# Designing a minibinder for ribosome-binding factor A

Our target is ribosome-binding factor A from Bacteroidota.

Here is its sequence: MNDRRISKIARLVQKALGEIFQRQTQAMPGVIVSVTRVSPSPDLSFCKVYLSIFPSERAEEIITATQRNAAQVRYALGVELKSQLRVIPELVFIVDDTLDYLDNIDRLLAK

And here is our starting binder: MSKEEIVRSLIDSTFELIFKVQDLKTASESEEIKEISRSINRKLNKILNLLWDLLAEVRAENQ

In silico complex, binder last:
């Protein structure tokens, strides 16, 4: 079934991207990038990759840089997964700002 | 122009805007302009997310 394949692809991509971003952010003190969800499109032509970015003030900057660099990230993903996937989907990076909602409430309450 | 081609064109234009706004932010020394740029790009990123969802729906309709 297509759903089982989509779920397998989502897990593989999330694990590999987590490792890629962990390595890429080692030179960025104070920055943490986490892959919180991968949502492949039904035809597997692209994947939405949800990133939680700390500190939240740098989220826009980092998501924009990541998207500008998406081809290089996709290449690194292909190297990691070449034995498991014949075609690597296009990657789209989305800010997961769920934790920013809680942080914003704290700021409003402190006023 | 097909629905898919239209949506893809909107996505491409939205990316171009995001990158231009980031370049404006980087080139400016004004903190006011930097904050406006961040605000615009947060909204453009939300639009982009919706456009990717729409692309997926349009592609499913073509099945």
């Amino acid at each position: 079934m297509n759903d089982r394949r989509i779920s397998k692809i989502a897990r593989l991509v999330q694990k590999a991207l987590g490792e890629i971003f962990q390595r890429q952010t080692q030179a960025m003190p104070g920055v943490i990038v986490s892959v919180t969800r991968v949502s492949p499109s039904p035809d597997l032509s692209f994947c939405k990759v949800y990133l939680s970015i700390f500190p939240s003030e740098r989220a826009e900057e980092i998501i924009t840089a990541t998207q500008r660099n998406a081809a290089q990230v996709r290449y690194a993903l292909g190297v990691e997964l070449k034995s498991q996937l014949r075609v690597i989907p296009e990657l789209v990076f989305i800010v997961d700002d769920t934790l920013d909602y809680l942080d914003n409430i704290d700021r409003l309450l402190a006023k | 122009m097909s629905k898919e081609e239209i949506v893809r064109s909107l996505i491409d234009s939205t990316f171009e805007l995001i990158f231009k706004v980031q370049d404006l932010k980087t080139a400016s020394e004004s903190e006011e302009i930097k904050e406006i740029s961040r605000s615009i790009n947060r909204k453009l990123n939300k639009i982009l997310n919706l456009l990717w969802d729409l692309l997926a729906e349009v592609r499913a309709e073509n099945q």

Nothing here is measured; every structure and outcome is a computed prediction.

## N49Y + W52D

So, N49Y + W52D versus the parent sequence, our best so far: the variant is predicted to bind far more weakly. In the parent's second helix, N49 hydrogen-bonds to target K48 and touches target I94, while W52 lies against target F46 and V92. With both changed, the binder cannot be placed reliably. A charge facing that hydrophobic surface is a plausible cause, though the tyrosine may also contribute.

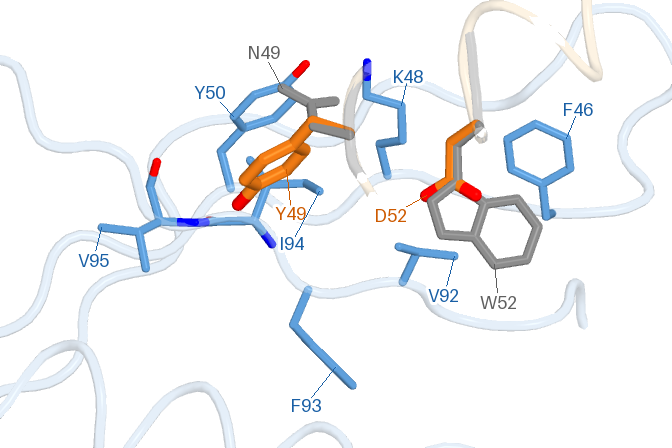
N49Y + W52D overlaid on the parent's pose near target F46, K48, V92 and I94, with old side chains gray, new ones orange and target residues blue. In every panel, a dashed line is a polar contact in that particular model; a bond that most other predictions lack is treated as absent in the text.

## R8V

For R8V, the predicted effect on binding is strongly unfavorable. R8, in the binder's first helix, forms a salt bridge with target E90. Valine is short and uncharged, so it cannot replace that interaction, and no convincing complex emerges. The lost bridge may be the reason, at least in this parent sequence.

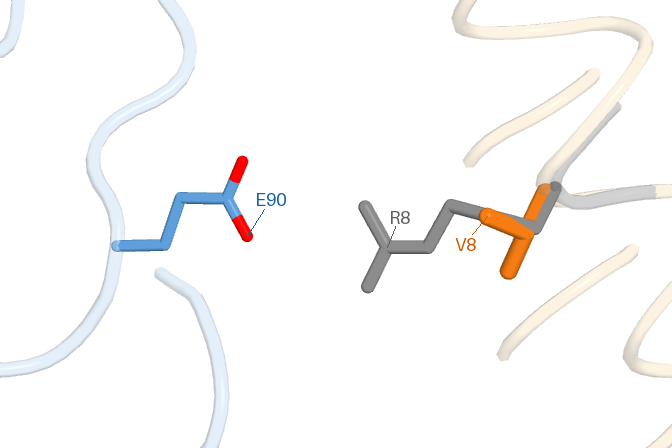
R8V overlaid on the parent's pose, beside target E90.

## N49W

Judged against the parent sequence, the N49W variant's predicted hold on the target is far looser. A small polar contact with target K48 and I94 gives way to a bulky ring system, and the binder's placement becomes uncertain. Since this change comes alone, we can infer that position 49 has little room.

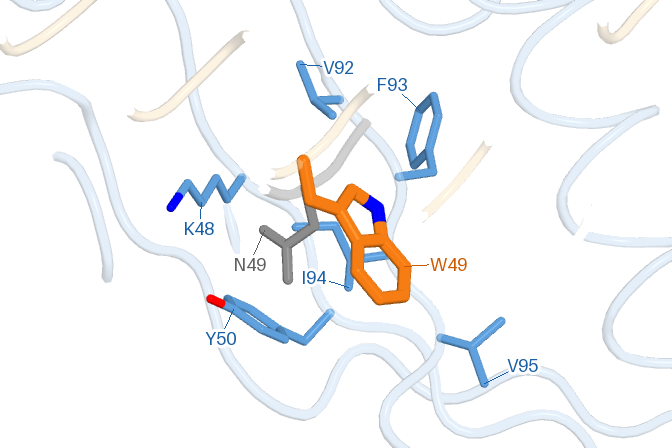
N49W among target K48, Y50, V92 and I94.

## F15M

Now F15M versus the parent sequence: the variant is predicted to bind much more tightly. This first-helix position rests against target Q67 both before and after, so the contacts don't explain the gain. Perhaps flexible methionine fits against the glutamine better than a rigid ring does. We carry F15M forward.

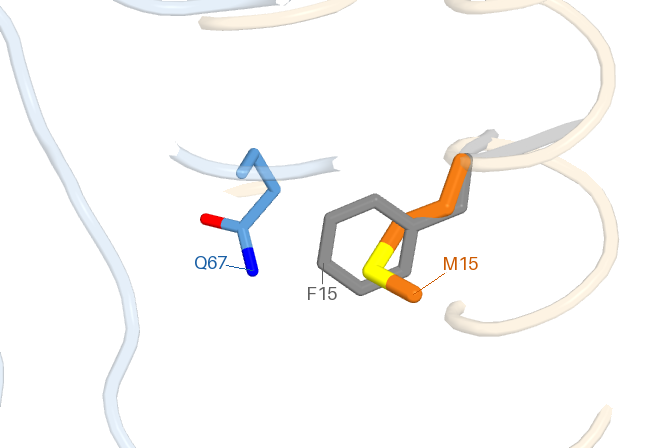
F15M next to target Q67.

## A56D

With A56D, the computed effect on binding is very unfavorable. Alanine, in the binder's second helix, sits against target F46. Aspartate instead forms a salt bridge with target K48, which loses its hydrogen bond to binder N49. Binder R59 also gains a bridge to target D43. Apparently the new charge pairs don't repay the loss of the nonpolar contact and the hydrogen bond.

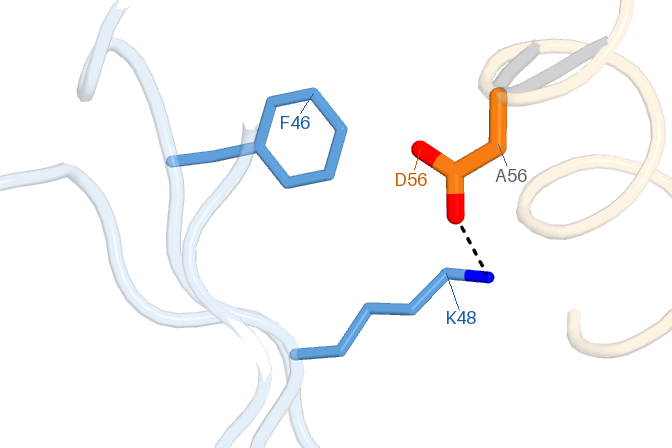
A56D near target F46 and K48, with the parent binder overlaid on the new pose.

## K25R + R59L

Set beside the parent sequence, K25R + R59L has a predicted hold neither firmer nor looser. Binder position 25 gives up its salt bridge to target E60 and only grazes the surface. Position 59 trades a hydrogen bond with target S45 for packing against target D43 and F46.

Elsewhere, binder L55 meets target F46, and binder A60 and Q63 reach target P42, while binder A56 leaves F46 and binder R8 loses its bridge. Gains and losses may simply cancel, and the parent stays.

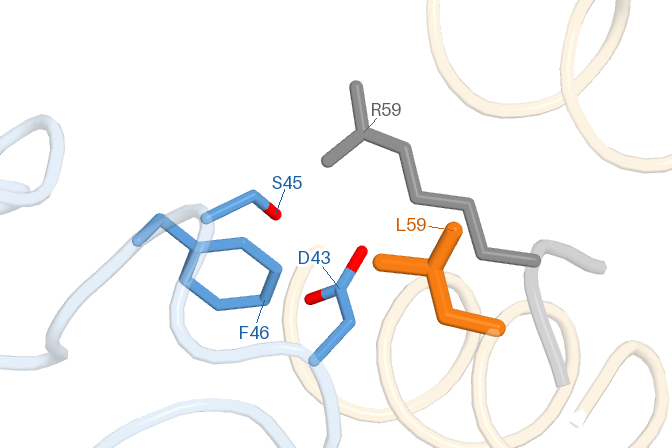
R59L beside target D43, S45 and F46.

## N49S + W52Y

So, N49S + W52Y versus the parent sequence: predicted binding is much tighter. Serine keeps the hydrogen bond to target K48 and picks up target I94. Tyrosine still covers target F46 and V92, and now also touches and hydrogen-bonds to target E90. Binder L48 and L55 settle onto V92 and F46, respectively, suggesting that smaller side chains let the second helix seat better. We can't divide the credit, and both changes go forward.

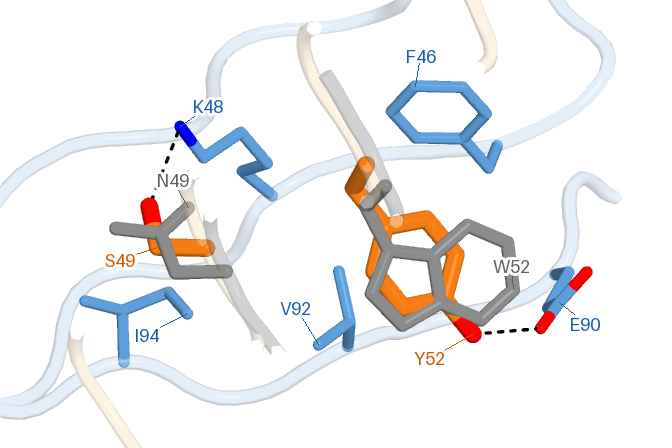
N49S + W52Y with target F46, K48, E90, V92 and I94.

## F19Y + R59Y

For F19Y + R59Y, the modelled effect on binding is unfavorable. In the first helix, either ring at 19 lies against target T64, Q67 and R68, with a backbone hydrogen bond to R68. Tyrosine at 59 exchanges the bond to target S45 for packing against target D43 and F46. Meanwhile, binder Y52 shifts its packing from target E90 to K48, and binder A56 loses F46. Crowding around F46 is possible, but neither change is isolated.

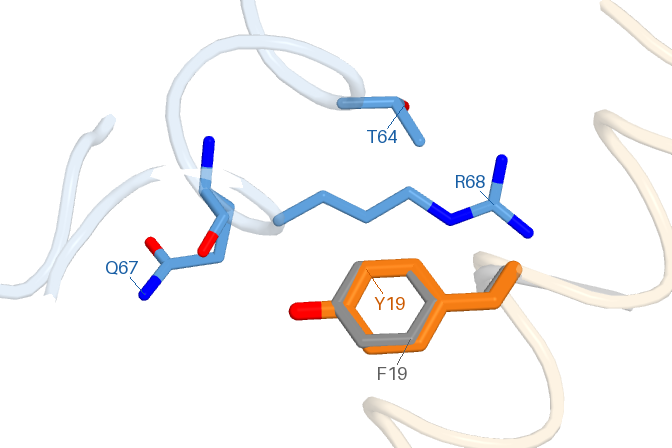
F19Y alongside target T64, Q67 and R68.

## I18M + N41L

Judged against the parent sequence, the I18M + N41L variant's predicted hold is firmer. Binder position 18 stays against target T64. In the second helix, N41 hardly reaches T64, whereas leucine rests against target E60, presumably along its nonpolar stem. Binder N45, itself unchanged, now hydrogen-bonds to the backbone of target F93 and V95, so part of the benefit may be indirect. We keep both changes.

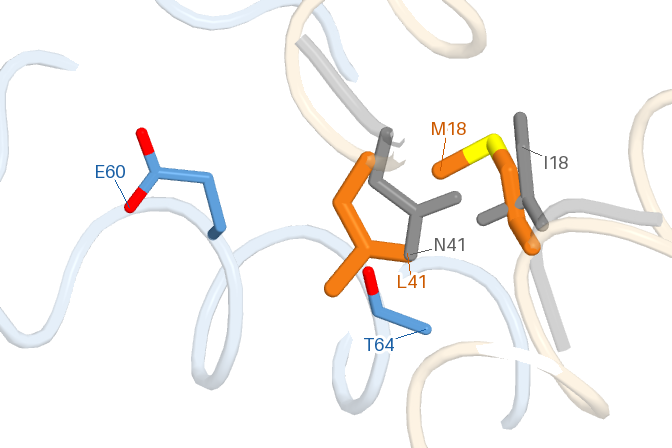
I18M + N41L with target E60 and T64.

## M15F + N45A

With M15F + N45A, the expected effect on binding is strongly unfavorable. Phenylalanine still touches target Q67, but alanine's side chain cannot bond to the backbone of target F93 and V95, and finds no lasting contact. Binder M18 loses target T64, and binder S49 loses target I94 while gaining a backbone hydrogen bond with target K48. Both changes are suspects, since we also undo the helpful F15M.

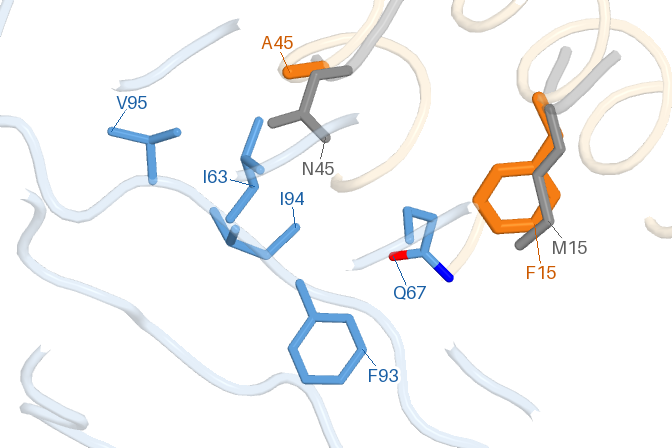
M15F + N45A near target Q67, F93 and V95.

## M18I + Y52F

Compared with the parent sequence, M18I + Y52F is predicted to hold the target far more loosely. Isoleucine still meets target T64, and phenylalanine still covers target F46 and V92. But the tyrosine hydroxyl is gone, along with the contacts to target E90, and binder N45 loses its bonds to the target backbone. These polar interactions probably matter, though we can't blame either change alone.

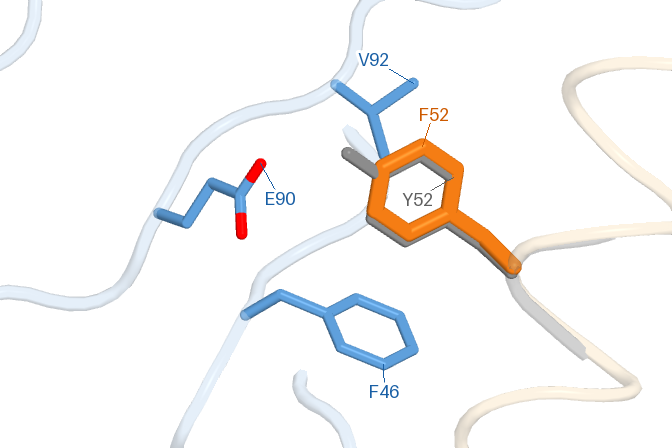
Y52F with target F46, E90 and V92.

## R8H + R59K

Next, R8H + R59K versus the parent sequence: they are predicted to bind about equally. Histidine makes no persistent contact, and target E90 loses both its salt bridge and its contacts with binder Y52. Lysine keeps the hydrogen bond to target S45 and adds a bridge to target D43, which may compensate. So the E90 contacts appear dispensable in this setting. We keep the parent.

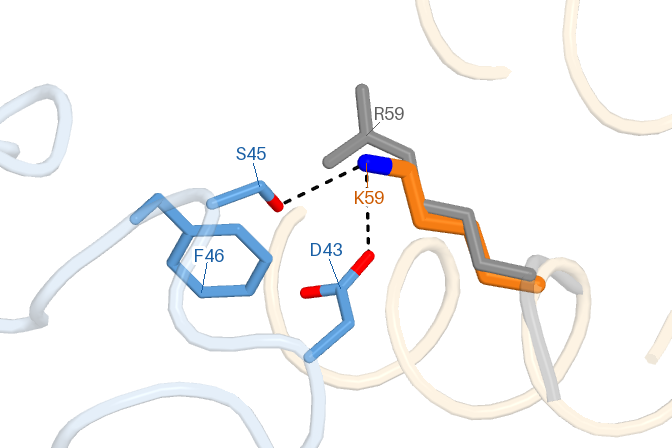
R59K near target D43, S45 and F46.

## F19L + Y52Q

For F19L + Y52Q, the predicted effect on binding is heavily unfavorable. Each helix gives up an aromatic ring: F19 against target T64, Q67 and R68, and Y52 against target F46, E90 and V92. The resulting design has no dependable position on the target. Leucine and glutamine may cover these surfaces too poorly, though their effects can't be separated.

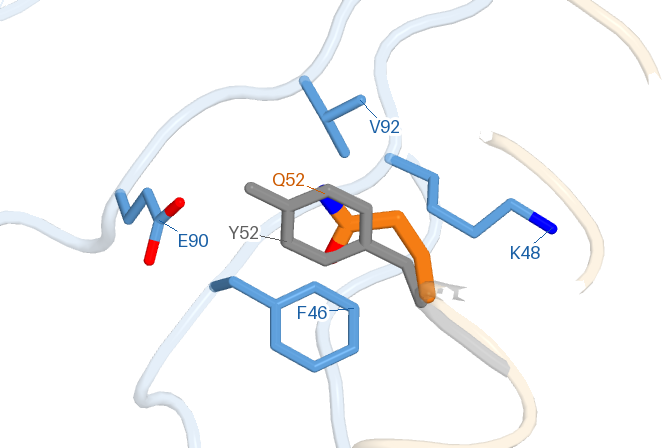
Y52Q overlaid on the parent's pose, near target F46, K48, E90 and V92.

## N45M + S49Q

Against the parent sequence, the N45M + S49Q variant's computed hold is much looser. Methionine touches target E60, I63 and V95, but lacks the amide that bonds to the target backbone. Glutamine stays against target I94 and loses the hydrogen bond to target K48. Added packing seems a poor substitute for well-placed hydrogen bonds along these strands.

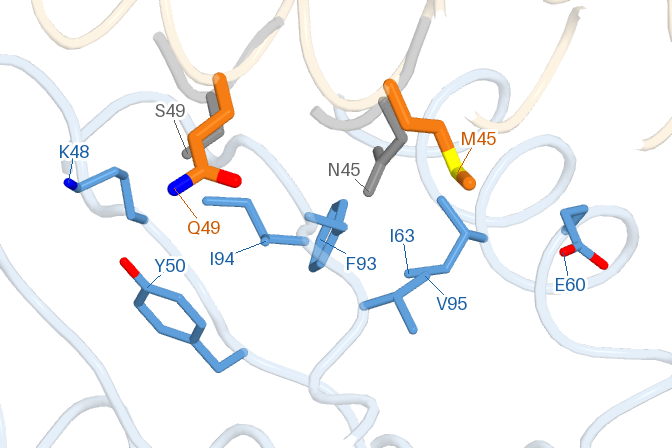
N45M + S49Q among target K48, E60, I63, F93, I94 and V95.

## Y52N

So, Y52N versus the parent sequence: we get much weaker predicted binding. Asparagine still touches target F46 and V92, and adds target K48, but no longer reaches target E90. A new salt bridge from binder R59 to target D43 doesn't rescue the design. A small polar amide probably covers this hydrophobic patch much less well than a ring.

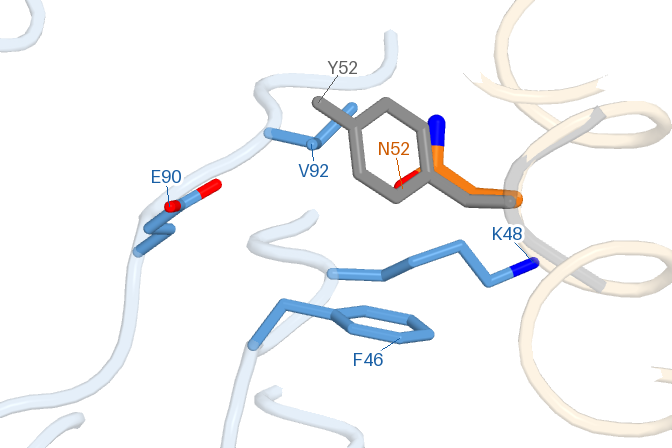
Y52N beside target F46, K48, E90 and V92.

## R59E

With R59E, the predicted effect on binding is roughly neutral. Glutamate keeps the hydrogen bond to target S45 despite sitting near the like charge of target D43, and binder S49 gains a backbone hydrogen bond with target K48. Near the end of the helix, water may soften the repulsion. The parent sequence stays.

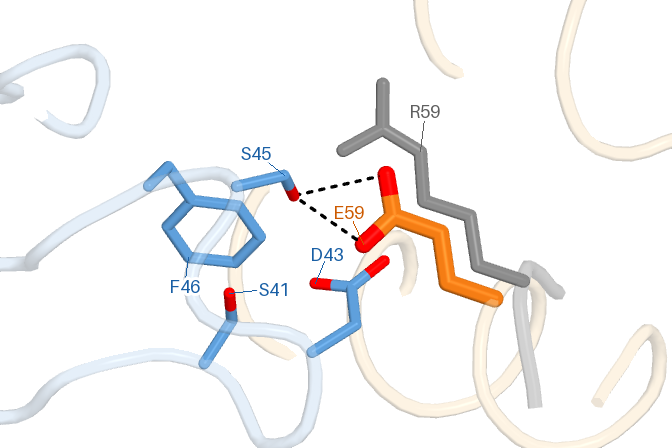
R59E with target S41, D43, S45 and F46.

## F15M + I18M + N41L + N49S + W52Y

Our best design carries these five changes. It is predicted to bind far better than the starting binder, and its interface is modelled with confidence.

Here is its sequence: MSKEEIVRSLIDSTMELMFKVQDLKTASESEEIKEISRSILRKLNKILSLLYDLLAEVRAENQ

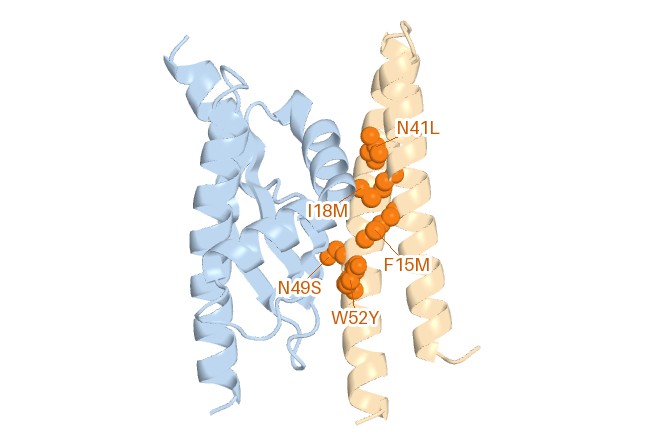
The final complex, with the target pale blue, the binder pale orange and the side chains from F15M + I18M + N41L + N49S + W52Y as orange spheres.

So what does this target want? Along its strands, the predictions favor an aromatic ring at binder position 52, with tyrosine covering target F46 and V92 and reaching target E90. They favor a small hydrogen-bonding serine at 49, facing target K48, and asparagine at 45, facing the backbone of target F93 and V95. Around these, binder L48, L55 and A56 supply nonpolar packing, and binder D53 pairs with K48.

Along the target's helix, the predictions favor methionine at binder position 15, the only gain traced to a single change. They also favor binder M18 and L41 as a pair, against target T64 and E60, with binder F19 retained beside target R68.

They disfavor bulky side chains at 49, aspartate at 56, loss of the ring at 52, and designs that give up the backbone bonds made by binder N45. Position 8 calls for caution: valine is costly in the starting binder, while histidine is tolerated later alongside R59K. Position 59 accepts either charge. And an extra salt bridge is no guarantee of better predicted binding when it comes at the expense of the packing around target F46.